# Sequence changes in a minibinder against the signal recognition particle

The target was a signal recognition particle protein from Rhizobium sp. 60-20, possibly a single domain of it.

Target sequence: MVILTVGMLGISTPCLAKDSGNLAMQLGRTLAAEQICDLTFDPDAIANFIKKNVPENDMEFSDLVSGSTVLTQSGAQSMSASSKVAFCTQEERVAHSLGFIK

Starting binder sequence: SKEEEIKELLKQAIQIIKQILEIINLYGKRIIKKLKEEDVDEEAIKRIIRIMKRFLSVLIGNLKQAIKKLEEVLN

Backbone model:
Amino acid sequence: MVILTVGMLGISTPCLAKDSGNLAMQLGRTLAAEQICDLTFDPDAIANFIKKNVPENDMEFSDLVSGSTVLTQSGAQSMSASSKVAFCTQEERVAHSLGFIK
Amino acid sequence: SKEEEIKELLKQAIQIIKQILEIINLYGKRIIKKLKEEDVDEEAIKRIIRIMKRFLSVLIGNLKQAIKKLEEVLN
């Protein structure tokens, strides 16, 4: 379960909202797997994940996701068949845990 | 074994370095493309540079963590 926290006066909790760069890299990698691994993700689940985990005022998040997606697609072009199987197996598990597939 | 752990961590570090180079290449190409446009949009270029810097900051942080793990295995 992802912990979504809102900063409160006198209480500071770490959350993904303050620095979503690692989240964008992770999400872009998983979104690239939709095409690389011939998966079909639920667009509403993706939108809900972003709404829960990314502050509305992070104007750079989608650009970072897009960059991470392109980076992952570029790397996939040089993958061996075994490396692709390992990648797709892992990313399918991640997509399941994030709710993007059943 | 320590040898296999070190080999895996070195492979991770090399992959992160390749990712850093690719990000510089991708965003560098976008910047050059914008500079070749008839009406250069300087604000768009500044945004591309800012996004590239943020991306690289994440990758450099990951590289530092991989190196730290190498040091821990060796000690």

All structures and binding outcomes described here were predicted by computation, and none was measured.

1. The mutant I48L+R54F ranked far better than the starting design. In the binder's second helix, Arg54 had formed salt bridges with target Asp58 and Glu60 and a hydrogen bond with Ser20, whereas Phe54 lay against target Leu16 and Met25. Leu48 reached target Asp63, where Ile48 had lacked a steady partner. The binder also shifted, bringing its Gln15 into hydrogen bonds with target Ser74. Covering nonpolar surface may have been worth more than the charge pairs, although neither change was tested alone. This mutant became the current lead.

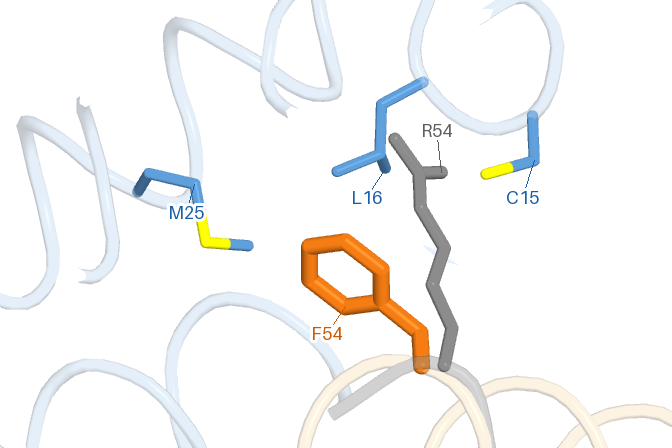
R54F beside target Cys15, Leu16 and Met25, with the old binder laid onto the new pose, the old side chain gray, the new one orange and target residues blue. Only one of the repeated predictions is pictured each time, with dashes for its possible hydrogen bonds; a bond that most other predictions lack is treated as absent in the text.

2. Q12M+Y27W+R47A+N62E ranked far worse than the current lead and could not be placed reliably on the target. Binder Tyr27 had rested on target Asp63 and Gly67, hydrogen bonding to their backbone, and Arg47 had touched target Met59. The other two positions had no steady partners. Tryptophan may have been too bulky so close to the target helix.

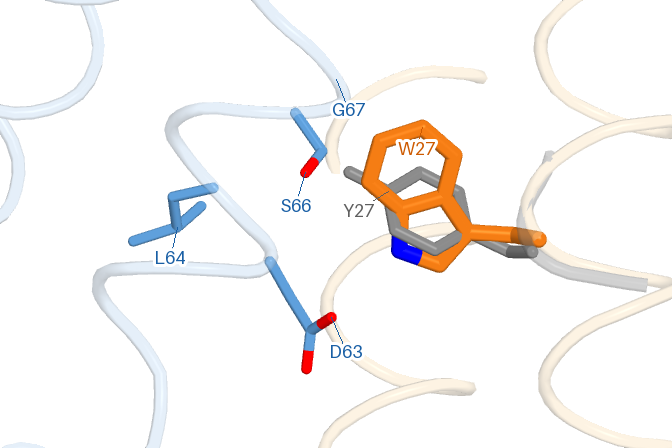
Y27W overlaid on the earlier pose, with target Asp63, Leu64, Ser66 and Gly67.

3. With Q19H+E22L+R30H+L48K, the binder ranked far worse. His19 and Leu22 preserved contacts with target Leu71 and Val70, and His19 added a hydrogen bond to target Ser74, which binder Gln15 no longer held. His30 only grazed target Asp63, giving up the arginine's salt bridge there and its hydrogen bond to Ser66. Lys48 formed its own bridge to Asp63, but this apparently did not make up for the losses.

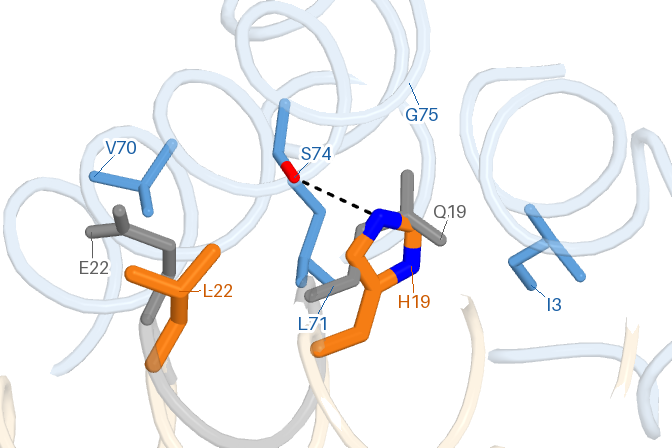
Q19H and E22L near target Val70, Leu71, Ser74 and Gly75.

4. The pair Q15R+L26E ranked far worse. Arg15 exchanged the glutamine's hydrogen bonds to target Ser74 for one to Ser78 and left Gly75. Glu26 still met target Val70 but lost Ser66, while binder Arg47 gained a salt bridge to target Asp63. One plausible cost was the carboxylate next to a valine, which cannot replace the water that a charged group sheds.

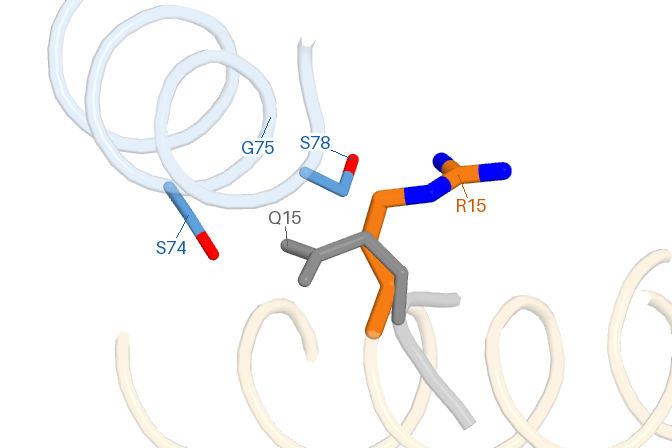
Q15R with target Ser74, Gly75 and Ser78.

5. E22L+R30K+R50K+G61A ranked about level with the current lead and was not carried forward. Leu22 stayed on target Val70, and Lys30 kept the salt bridge to target Asp63, though not the hydrogen bond to Ser66. Lys50 scarcely reached target Glu60, the arginine's former partner, and position 61 remained without a steady contact. The lost polar contacts seemed dispensable, unless another change offset them.

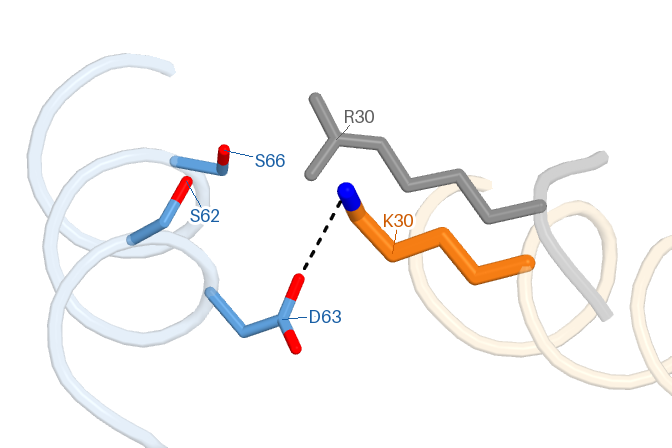
R30K with target Ser62, Asp63 and Ser66.

6. The mutant I16K+V58I ranked far worse, with no dependable binding pose. Neither original residue had steadily touched the target in the current lead, so the contacts did not explain the result. A lysine in place of Ile16 may have disturbed packing between the binder's own helices.

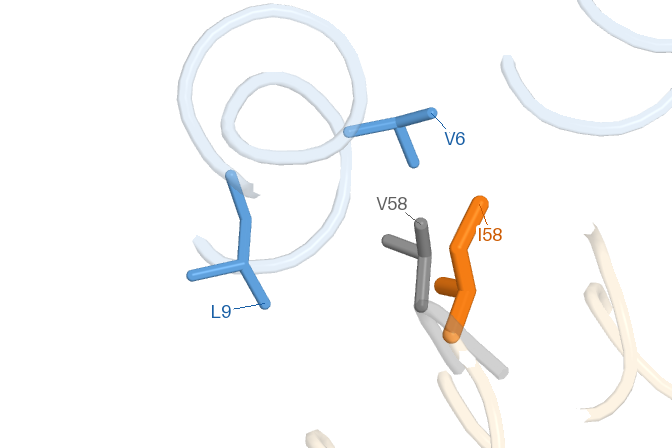
V58I superimposed on the earlier pose, with target Val6 and Leu9.

7. K18R+Q19K+L48W+N62S also ranked far worse, and its position on the target was uncertain. Binder Gln19 had both leaned on target Leu71 and hydrogen bonded to its backbone, while Leu48 had sat against target Asp63. Since Lys18 and Asn62 had made little or no contact, the charge at 19 and the large ring at 48 were the likelier causes.

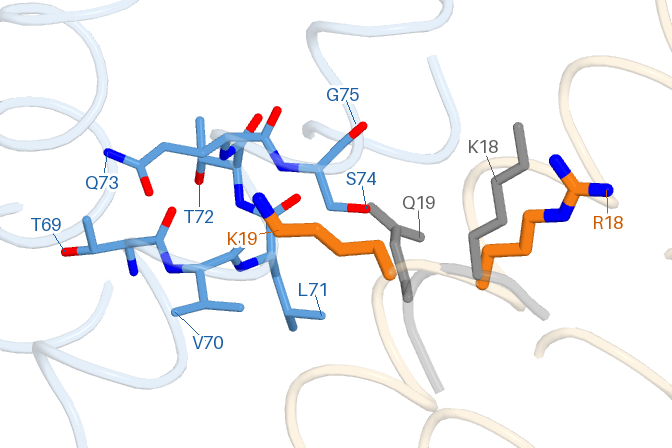
Q19K and K18R on the earlier pose, alongside target Thr69 through Gly75.

8. Combining K11L+Y27V gave a mutant that ranked far worse and lacked a well-defined pose. Lys11 had no steady target partner, which cast suspicion on position 27. A short, branched valine probably could not span the distance to target Asp63 and Gly67 as the tyrosine ring had, and valine is also less suited to a helix.

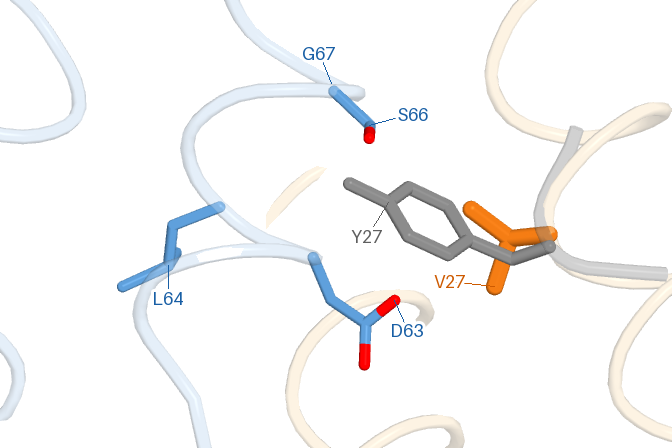
Y27V laid onto the earlier pose, facing target Asp63, Leu64, Ser66 and Gly67.

9. Q19N+L26Y+Y27A+L48Q ranked far worse, and no reliable complex emerged. All four original residues had touched the target stretch from Asp63 to Leu71. Asparagine shortened the reach of the amide at 19, alanine removed the ring at 27, and both leucines gave way to more polar side chains. Any of these could have contributed.

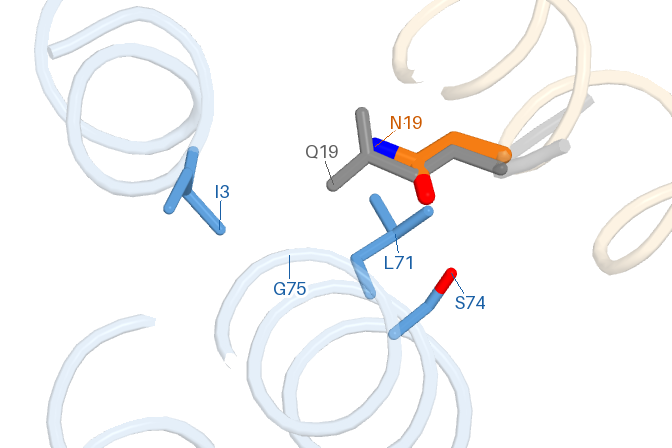
Q19N overlaid on the earlier pose, near target Leu71, Ser74 and Gly75.

10. The double mutant R30Y+R47K ranked far worse and could not be positioned with confidence. Arg30 had paired with target Asp63 and hydrogen bonded to Ser66, and Arg47 had lain against target Met59. Because lysine at 30 had been tolerated in mutant 5, whereas histidine and tyrosine both appeared in poor mutants, a positive charge there seemed important.

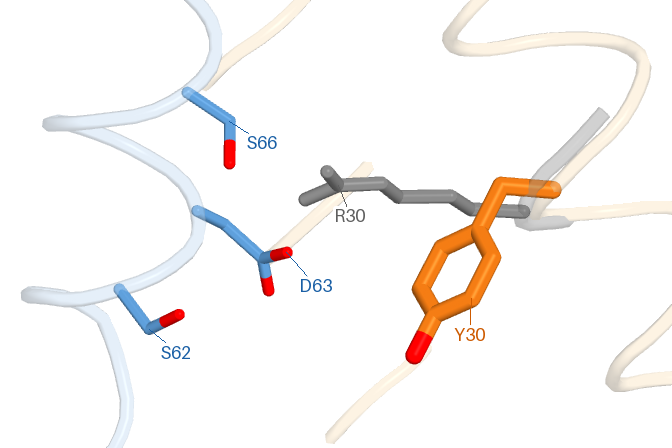
R30Y on the earlier pose, with target Ser62, Asp63 and Ser66.

11. Q19M+L26M+R47A+R50Q ranked far worse, leaving the binding geometry unresolved. The Met19 side chain could not donate the glutamine's hydrogen bond to the backbone of target Leu71, and Met26 replaced a leucine that had met target Ser66 and Val70. Removing the arginines also took two positive charges from beside target Met59 and Glu60, which may have made the binder a poorer match for this acidic region.

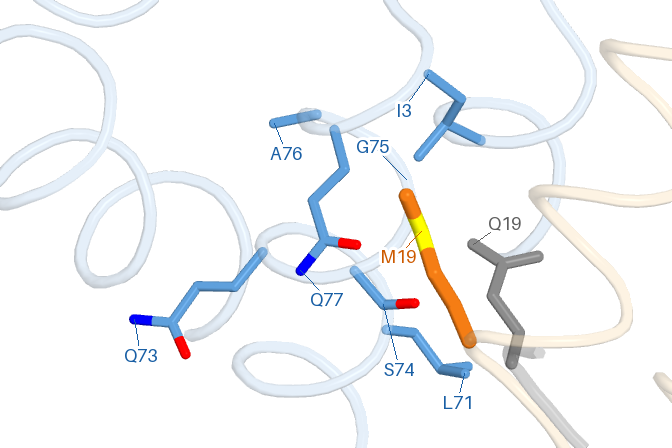
Q19M superimposed on the earlier pose, near target Leu71 and Gln73 through Gln77.

12. The mutant Q15L+E22L+Y27F+V58Q ranked better than the current lead. Leu15 touched target Gly75 without the former hydrogen bonds to Ser74, and Leu22 offered target Val70 a nonpolar neighbor. Phe27 kept the ring against target Asp63 and Gly67, suggesting that the ring had mattered more than the tyrosine's hydroxyl. Gln58 found no steady partner. Elsewhere, binder Phe54 gained target Leu64 and binder Leu26 lost Val70. A better hydrophobic match may explain the gain, but no single change could be credited. All four passed into the new current lead.

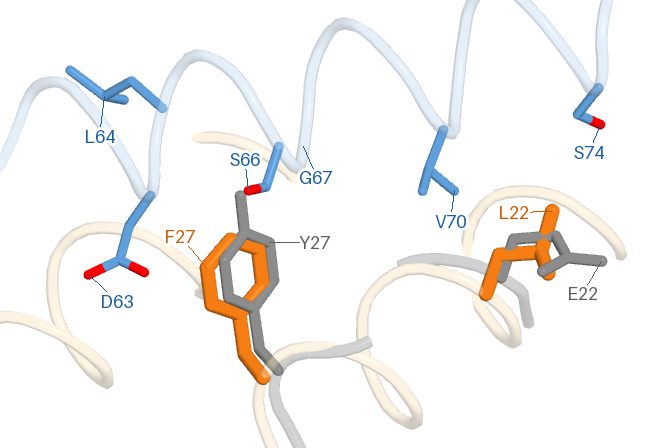
Y27F and E22L with target Asp63, Ser66, Gly67 and Val70.

13. Against that lead, R47Y+R50K+F54Y+F55L ranked far worse and yielded no trustworthy pose. Both phenylalanines had covered target Met25 and Leu64, with Phe55 also reaching Gly67, Ser68 and Leu71. Adding a hydroxyl at 54 and shrinking 55 may have spoiled this largely nonpolar cluster, although the arginines facing target Met59 and Glu60 were replaced too.

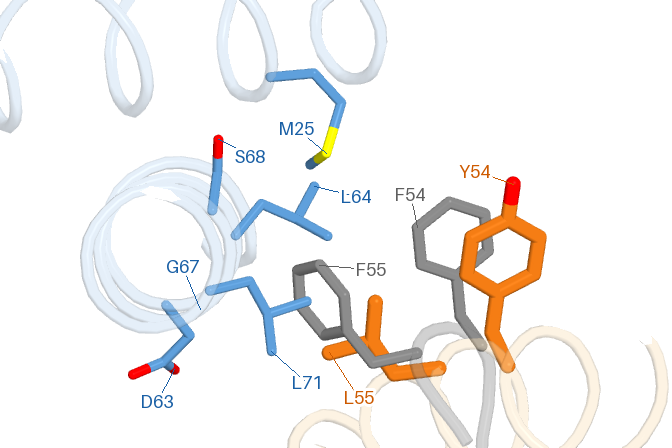
F55L and F54Y on the earlier pose, with target Met25, Leu64, Gly67, Ser68 and Leu71.

14. I23Y+L26T ranked far worse, with no clear placement on the target. Binder Ile23 had contacted target Leu71, and Leu26 had contacted target Ser66. Tyrosine may have crowded the interface, while threonine offered less nonpolar surface and a weaker tendency to form a helix.

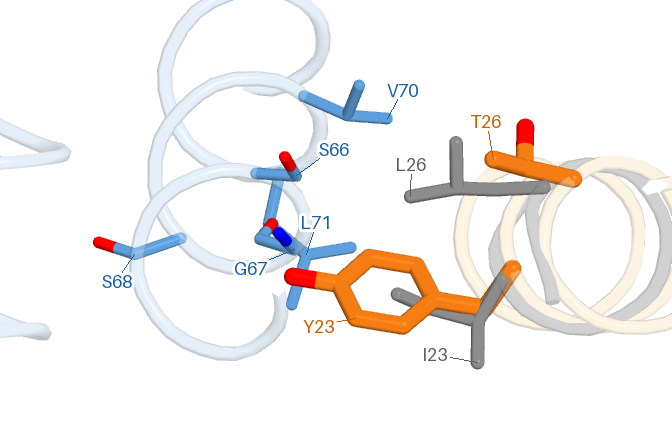
I23Y and L26T laid onto the earlier pose, near target Ser66, Gly67, Val70 and Leu71.

15. With F27E+I51L, the design ranked far worse and its pose became uncertain. Glutamate put a negative charge where the ring had met target Asp63 and Gly67, so repulsion and lost packing were both plausible. The subtler change at 51 could not be dismissed, since the isoleucine had fitted against target Glu60, Asp63 and Leu64.

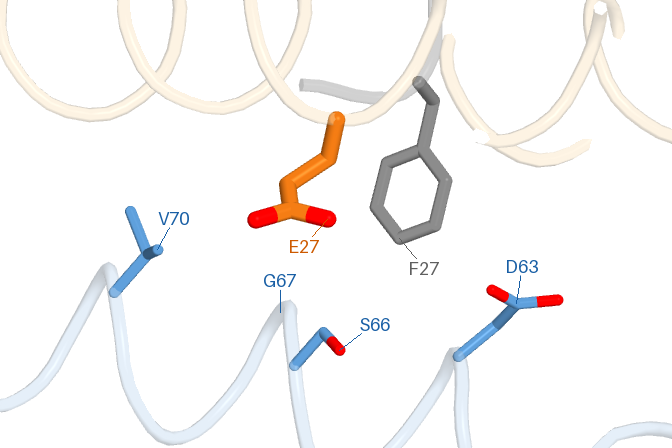
F27E overlaid on the earlier pose, with target Asp63, Ser66, Gly67 and Val70.

16. The pair K18M+L22T ranked far worse. Met18 lost the lysine's hydrogen bond to target Gln77, and Thr22 only brushed target Val70. The binder shifted, its Leu15 moving from target Gly75 to Gln77 and its Gln19 leaving target Leu71 for Val70 and Ser74. One or both original residues may have helped keep the first helix aligned.

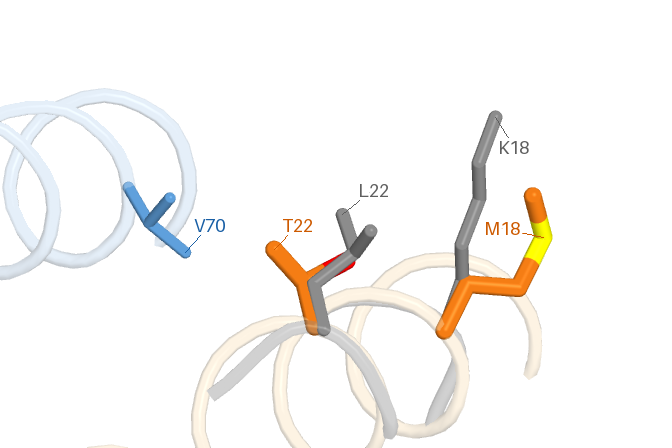
L22T and K18M with target Val70, the old binder laid onto the new pose.

17. Q19R+I23V+R47V+F55A ranked far worse and gave no reliable model of the complex. Binder Gln19, Ile23 and Phe55 had all converged on target Leu71, while Arg47 had met target Met59. Alanine at 55 probably left a hollow at the center of the interface, though its effect could not be separated from the others.

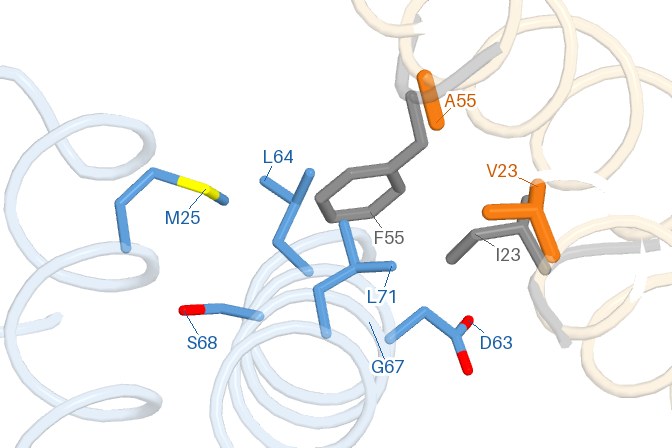
F55A and I23V on the earlier pose, with target Met25, Leu64, Gly67, Ser68 and Leu71.

The best design overall was mutant 12, which carried Q15L+E22L+Y27F+I48L+R54F+V58Q relative to the start. It ranked far better than the starting design, and its interface was predicted with confidence.

Final binder sequence: SKEEEIKELLKQAILIIKQILLIINLFGKRIIKKLKEEDVDEEAIKRLIRIMKFFLSQLIGNLKQAIKKLEEVLN

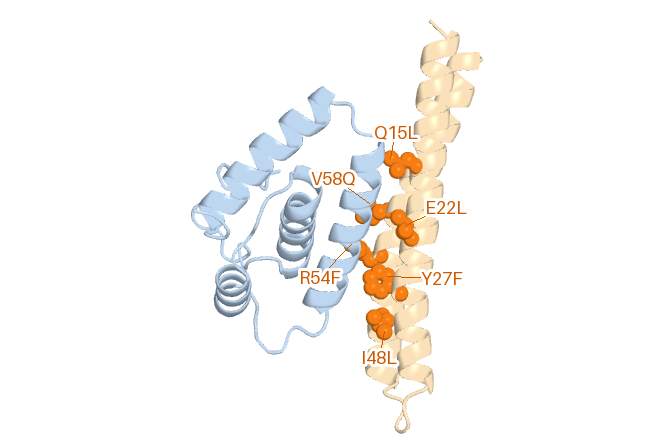
The final complex, with the target pale blue, the binder pale orange and the side chains that differ from the start as orange spheres.

The predictions favored a binder that covered target Met25 and the helical stretch from Asp63 to Leu71 with closely fitting nonpolar side chains. At the center, binder Phe54 and Phe55 lay over target Met25 and Leu64, and a phenylalanine or tyrosine at 27 lay over target Gly67, whose lack of a side chain leaves room for a ring. Binder Leu22, Ile23, Leu26, Leu48 and Ile51 supplied the surrounding aliphatic packing.

The favored polar contacts were those of binder Gln19 with the backbone of target Leu71, binder Lys18 with target Gln77, and an arginine or lysine at 30 with target Asp63, with binder Arg47 and Arg50 beside target Met59 and Glu60. Hydrogen bonds from positions 15 and 27 appeared dispensable. The predictions disfavored mutants that removed or enlarged the ring at 27, shrank Phe55, placed an acid at 26 or 27, replaced Gln19, neutralized position 30 or put a charge at 16. Because every mutant combined several changes, these preferences for single positions remained inferences.